Client: What surface of the target does this nanobody cover?

Consultant: A face of strands and adjoining loops on a YbjN domain-containing protein from Bacteroidales, with acidic, basic and hydrophobic side chains.

Client: The target sequence is: MIFKGINQSTLRDLLDEAGIATKKDDDGDLMTVLSADDDFPYDMIAWFMVEDNWLTIITRSFDFKVKDPYTVANEYNRTHRAVSCIAEDDAVFFKLGFLLDEEVSTQYVIENCLRFGVGCSWHSFADIWKAQNS

The starting nanobody, numbered sequentially, is: QVQLQESGGGLVQPGGSLRLSCAASGRISKRQLRSWFRQAPGKEREFVAVAGQSDDGAFYADSVQGRFTVSRDDAKNTVYLQMNSLKPEDTAVYYCAIIHKDDSSLTIDYWGQGTQVTVSS

A model of the two together, with the target as the first chain:
Amino acid sequence: MIFKGINQSTLRDLLDEAGIATKKDDDGDLMTVLSADDDFPYDMIAWFMVEDNWLTIITRSFDFKVKDPYTVANEYNRTHRAVSCIAEDDAVFFKLGFLLDEEVSTQYVIENCLRFGVGCSWHSFADIWKAQNS
Amino acid sequence: QVQLQESGGGLVQPGGSLRLSCAASGRISKRQLRSWFRQAPGKEREFVAVAGQSDDGAFYADSVQGRFTVSRDDAKNTVYLQMNSLKPEDTAVYYCAIIHKDDSSLTIDYWGQGTQVTVSS
């Protein structure tokens, strides 16, 4: 399917089609949690935000402490194309942004924005954890 | 500026219940989320829950899912943590916190002083 412009209602429908169950936070943005596993032993929270046809995905793992997080973030950003790594205190979070103000396919947004954003963030947390703890 | 004060901690037997409160002295602004963390003796501080809108509820850490419930009274700037079916591993200092979330920042703006919960027979 093809659509033009993205808002909260459209985003919720796309997340449902992607199989990503969400709830609204206090601010009304959509959020989900990926549970710890053998590859990354902490939960990851993902927020999905829309404003002015921008889709923004932010992911954080509150329980994962990162050593030298500003150095880790800078090195990550030097070696990764799509996802930004941002250091805050003793942790990092990841951000992706997509301007969806023209006609796009639902399949593109589901696979290349929503599923990719969550999956790449999870693997990035796992990679940093493995480097820090291997 | 916001100051957070937790209350309602105490000693309880396994299987018991407690209700924690976190009162904020100051305005909670847009982009600020109310949350709960805890720190068990000898362990790092860990995430417990982030509050959601009243119709959707909150998100919880796996270890407390189904046992803990977050609610809020916006008129009183207060968030609550109802803790049921308490286990010894829930023994910790519980902190409320304010998360700032927008498209450029994801920080803990404020921490409460904490309230002790002890689950022991």

Consultant: All structures and outcomes here are computed, with no experiment to confirm them.

Client: Binder Arg34 forms a salt bridge with target Asp26, while binder Lys101 pairs with target Asp25 and Asp29 and rests on Trp47. Does p.Arg34Lys/p.Lys101Asn impair binding?

Consultant: Yes, predicted binding is severely impaired, and no reliable pose emerges. Asparagine cannot replace the charge, and lysine may imitate arginine poorly; either could be responsible.

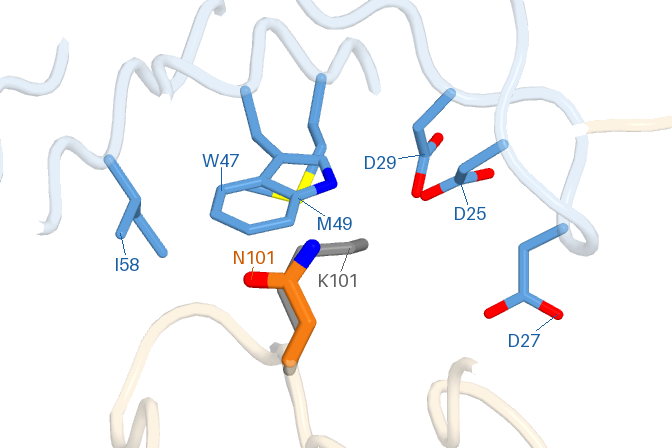
The p.Lys101Asn edit near target Asp25, Asp27, Asp29 and Trp47, with the old side chain gray, the new orange and target residues blue. In every panel, a dashed line is a polar contact in that particular model; the text follows the consensus of the predictions, so the two can differ.

Client: Binder Leu33 lies against target Asp25, Asp26 and Trp47; binder Ser105 grazes target Glu88 and Phe93. Does p.Leu33Arg/p.Ser105Trp bring stronger binding?

Consultant: No, modelled binding weakens greatly, and the placement is uncertain. Arginine may fit badly despite the nearby acids, but this pair cannot separate the edits.

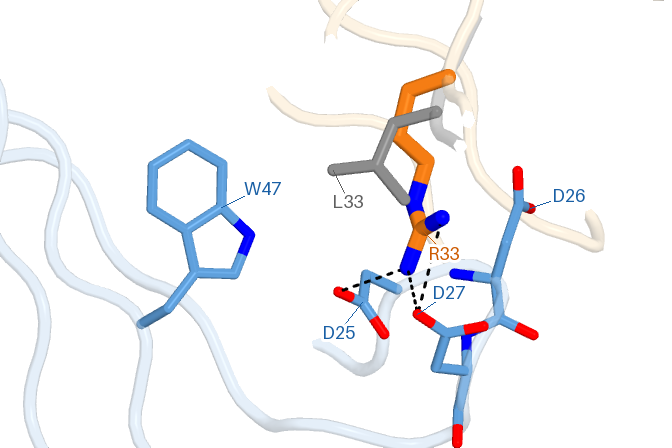
The p.Leu33Arg edit near target Asp25, Asp26, Asp27 and Trp47.

Client: Binder Ala51 just brushes target Asp25, Asp26 and Met31. Does p.Ala51Asn/p.Ser105Leu bind more tightly or more loosely?

Consultant: More loosely, by prediction. Both new side chains make only glancing contact, and binder Asp103 loses a backbone hydrogen bond to target Lys95. The added bulk apparently buys little.

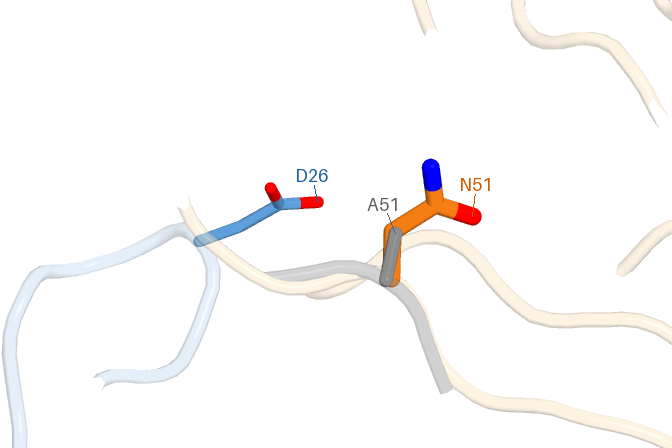
The p.Ala51Asn edit beside target Asp26.

Client: Binder Arg31 forms salt bridges with target Asp27 and Glu51; binder Ile99 sits against target Phe62. What happens with p.Arg31Met/p.Ile99Asn?

Consultant: Predicted binding gets much weaker, with no dependable pose. The pair removes a charge and puts a polar group beside an aromatic ring, and either might matter.

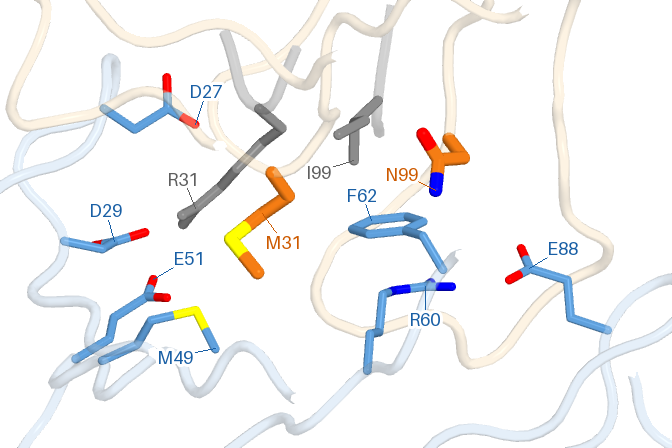
The p.Arg31Met/p.Ile99Asn edits, with target Asp27, Glu51 and Phe62.

Client: Binder Gly57 scarcely reaches target Lys24. Does p.Arg31Gly/p.Gly57Asn, which also removes Arg31's salt bridges, impair binding?

Consultant: No, it improves predicted binding and becomes the working design. Gly31 hydrogen-bonds through its backbone to target Asp27, which binder Lys101 now also engages. Asn57 packs against target Lys23 and Lys24 and bonds to the latter's backbone. These gains seem to outweigh the lost bridges and several hydrogen bonds lost elsewhere.

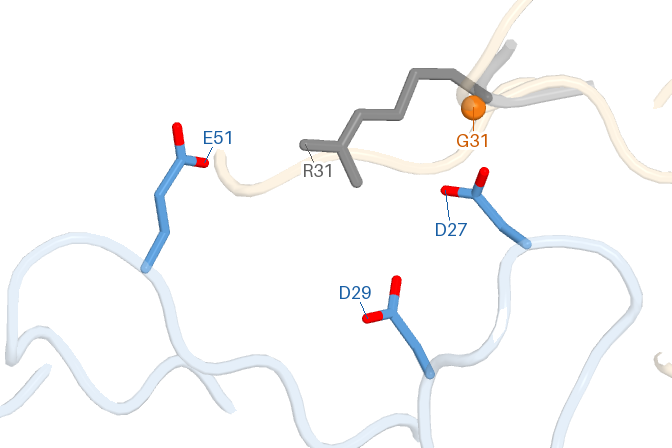
The p.Arg31Gly edit near target Asp27, Asp29 and Glu51.

Client: Binder Phe59 covers target Met31 and Val33, and binder Ser105 skims target Ile58 and Phe93. Does p.Phe59Thr/p.Ser105Gly bind more strongly than the working design?

Consultant: No, computed binding weakens. Thr59 keeps both partners and Gly105 remains marginal, so the contacts explain little. Threonine may bury less hydrophobic surface, or glycine may loosen CDR3.

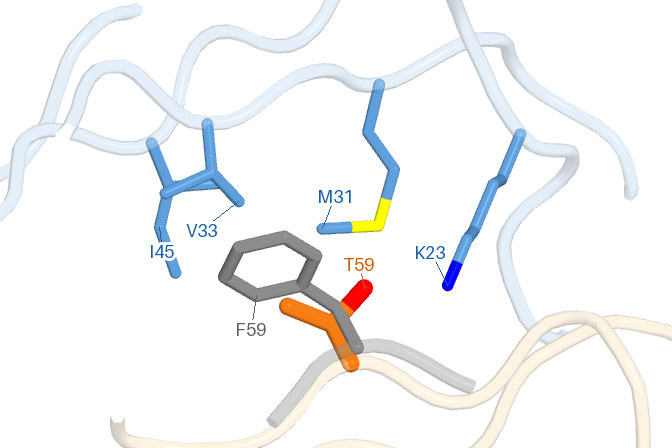
The p.Phe59Thr edit near target Lys23, Met31, Val33 and Ile45.

Client: Binder Gln53 pairs backbones with target Lys24 and also touches Asp26 and Gly28; binder Leu33 still meets target Asp25, Asp26 and Trp47. Is p.Leu33Val/p.Gln53Lys tighter or looser?

Consultant: Tighter, in the prediction, so this is the new working design. Binder Val33 lies along target Asp25, Asp26 and Asp27. Lys53 pairs backbones with both target Lys24 and Asp25, and binder Ala51 and Arg72 gain contacts with target Asp26. Lys53 makes no salt bridge, so a closer backbone fit is the likelier explanation, with credit shared between the edits.

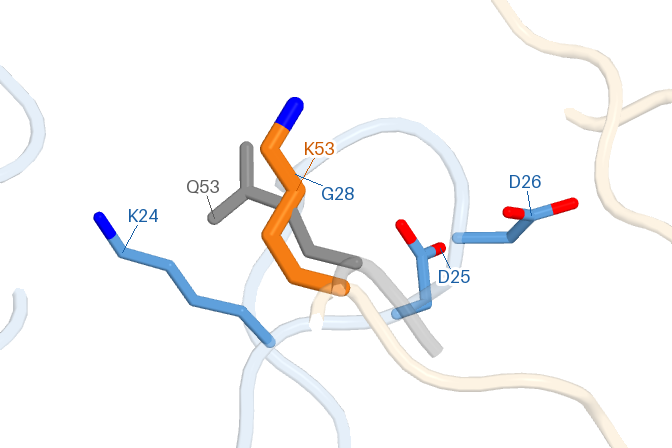
The p.Gln53Lys edit near target Lys24, Asp25, Asp26 and Gly28.

Client: Binder Val50 rests on target Met31, and Lys53 has that backbone pairing. What happens with p.Val50Arg/p.Lys53Arg?

Consultant: Expected binding drops sharply, and no pose is trustworthy. A long, charged side chain probably suits the methionine contact poorly, though Arg53 could contribute.

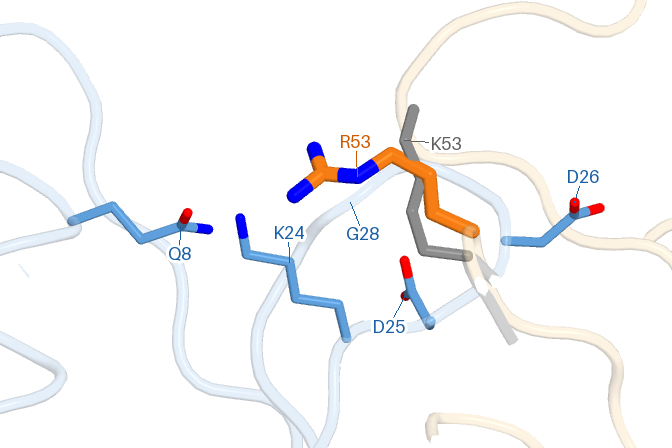
The p.Lys53Arg edit, laid onto the earlier pose, near target Lys24, Asp25 and Asp26.

Client: Binder Lys101 now bridges target Asp25, Asp27 and Asp29; binder Leu106 nestles among target Trp47, Ile58, Arg60 and Phe93. Does p.Lys101Tyr/p.Leu106Pro impair binding?

Consultant: Yes, heavily, as modelled, leaving the pose unresolved. Tyrosine offers the acidic cluster no countercharge, and proline may distort CDR3.

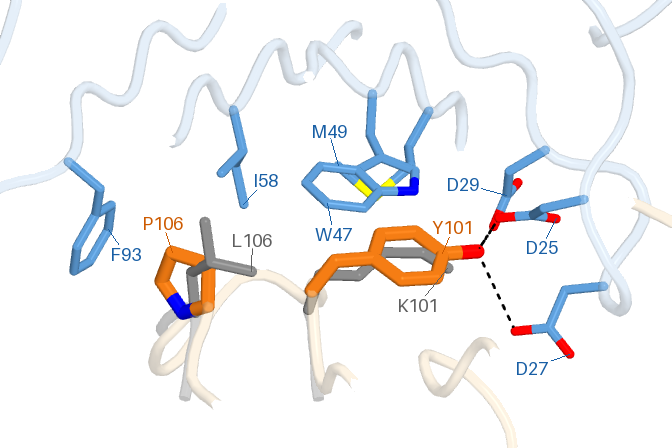
The p.Lys101Tyr/p.Leu106Pro edits, with target Asp25, Asp27, Asp29, Trp47 and Phe93.

Client: Binder Gly31 bonds to target Asp27, and binder Ile99 still touches target Phe62. Does p.Gly31Val/p.Ile99Phe strengthen binding?

Consultant: No, predicted binding is far weaker. Val31 touches target Asp27 without the hydrogen bond, and Phe99 keeps target Phe62. Binder Val33 leaves its three aspartates for target Trp47, suggesting that extra bulk at either position displaces CDR1.

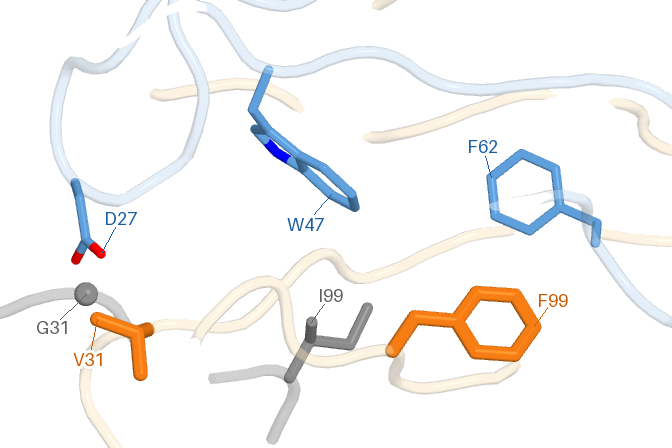
The p.Gly31Val/p.Ile99Phe edits, with target Asp27, Trp47 and Phe62.

Client: Binder Phe59 now spans target Lys23, Met31, Thr32 and Val33. With Ile99 still on target Phe62, is p.Phe59Tyr/p.Ile99Thr tighter or looser?

Consultant: Much looser, by prediction. Tyr59 hydrogen-bonds to target Asp43 but retains only Val33 of its former partners, while Thr99 stays on target Phe62. The new bond probably fails to repay the lost hydrophobic packing.

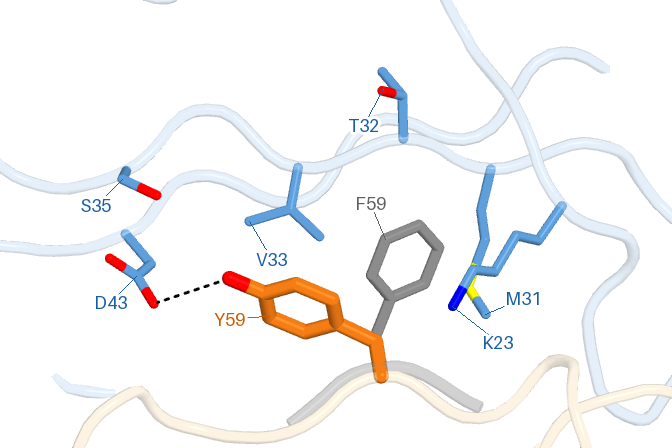
The p.Phe59Tyr edit near target Lys23, Met31, Thr32, Val33 and Asp43.

Client: Binder Gly31 keeps its bond to target Asp27, and Leu106 its pocket by target Trp47 and Phe93. What happens with p.Gly31Tyr/p.Leu106Tyr?

Consultant: Modelled binding gets far weaker, without a credible pose. One or both sites may lack room for a ring.

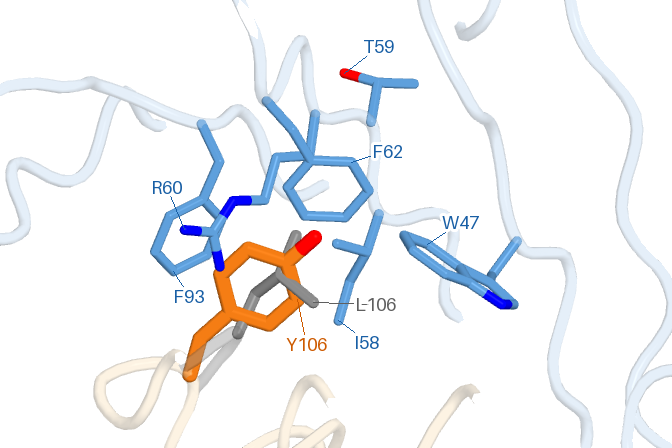
The p.Leu106Tyr edit among target Trp47, Ile58, Arg60, Phe62 and Phe93.

Client: Binder Val33 lines target Asp25 through Asp27; binder Asn57 touches target Lys23 and bonds to Lys24's backbone. Does p.Val33Lys/p.Asn57Ser impair binding?

Consultant: Yes, predicted binding suffers badly. Lys33 gains salt bridges to target Asp25 and Asp27, and Ser57 bonds to target Asp26. However, binder Arg34 loses its salt bridge and backbone bond to that aspartate, and Gly31 loses its bond too. The new pairings seem to disrupt a better network.

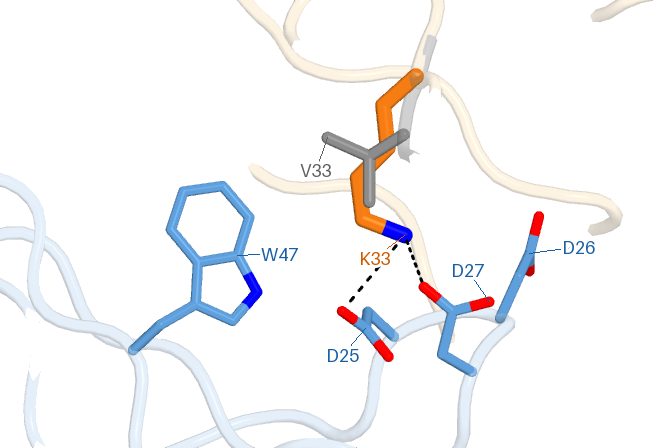
The p.Val33Lys edit near target Asp25, Asp26, Asp27 and Trp47.

Client: Binder Asp56 has a backbone hydrogen bond to target Lys23, which binder Ala58 only grazes. Does p.Asp56Leu/p.Ala58Lys give stronger binding?

Consultant: No, computed binding weakens. Both replacements hardly reach the target, that bond disappears, and binder Val33 and Arg34 lose contacts with target Asp26. A less favorable charge beside the target's lysines may contribute.

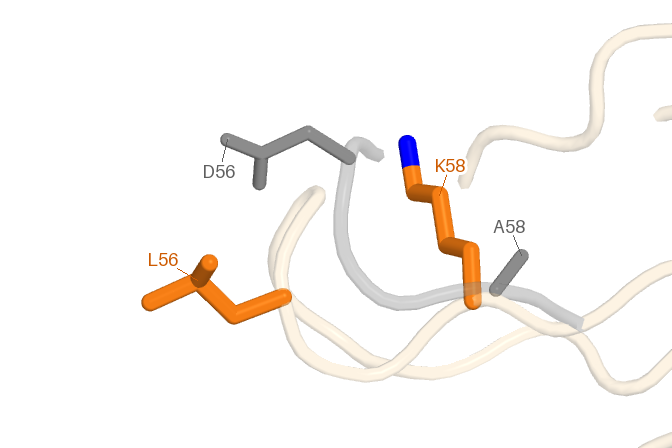
The p.Asp56Leu/p.Ala58Lys edits, with the old binder laid onto the new pose and no target residue near enough to draw.

Client: Binder Ser105 still skims target Ile58 and Phe93, while Leu106 contacts those plus Trp47 and Arg60. Is p.Ser105Trp/p.Leu106Val tighter or looser?

Consultant: Tighter, as predicted, and both edits are kept. Trp105 spreads over target Ile86, Glu88 and Phe93. Val106 retains all four partners and adds a backbone bond to target Arg60. Binder Ile99 reaches target Trp47, and binder Thr107 hydrogen-bonds to target Glu88. The smaller valine may make room for the ring. Tryptophan's earlier poor showing could therefore reflect Arg33 or the different surrounding residues.

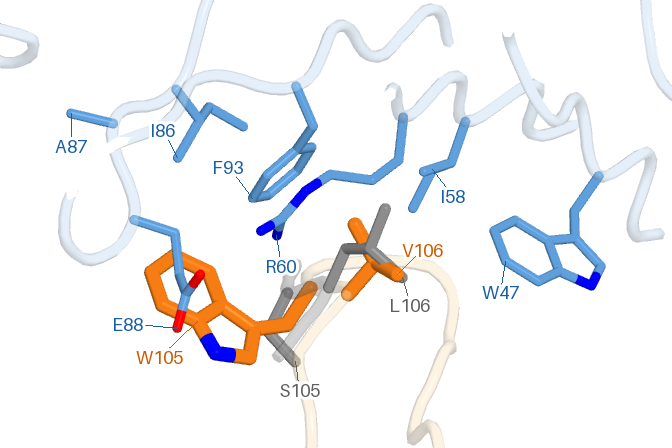
The p.Ser105Trp/p.Leu106Val edits, with target Trp47, Ile58, Arg60, Ile86, Glu88 and Phe93.

Client: Which design is best overall?

Consultant: That one, carrying p.Arg31Gly/p.Leu33Val/p.Gln53Lys/p.Gly57Asn/p.Ser105Trp/p.Leu106Val. It is predicted to bind far better than the start, with a confidently modelled interface.

Its sequence is: QVQLQESGGGLVQPGGSLRLSCAASGRISKGQVRSWFRQAPGKEREFVAVAGKSDDNAFYADSVQGRFTVSRDDAKNTVYLQMNSLKPEDTAVYYCAIIHKDDSWVTIDYWGQGTQVTVSS

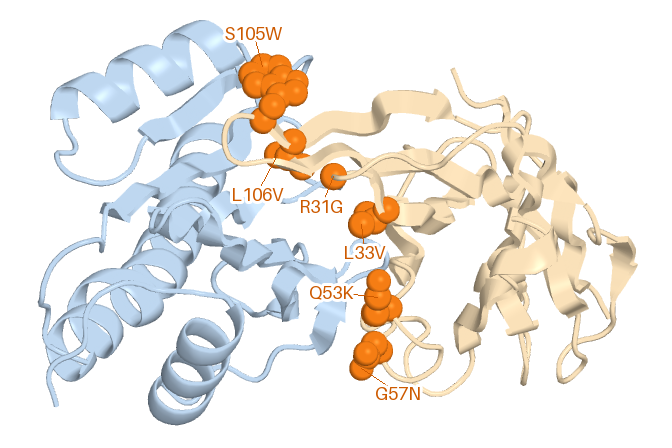
The final complex, with the target pale blue, the binder pale orange and side chains differing from the start as orange spheres.

Client: What does this target want from a binder?

Consultant: At the target's acidic stretch, Asp25 through Asp29, the predictions favor positive charge at binder Arg34, Arg72 and Lys101, compact residues at 31 and 33, and backbone pairing through Ala51 and Lys53. Binder Asp56 and Asn57 supply small polar residues beside target Lys23.

Elsewhere they favor hydrophobic packing: binder Val50 and Phe59 on target Met31, Ile99 on target Trp47 and Phe62, and a broad ring at 105 beside a small aliphatic residue at 106, both against target Phe93.

They disfavor designs that remove Lys101's charge, add positive charge at 33 or 50, crowd 31 or 106, or put polar groups at 59 or 99. Since every edit comes in a pair, each single-position preference remains an inference.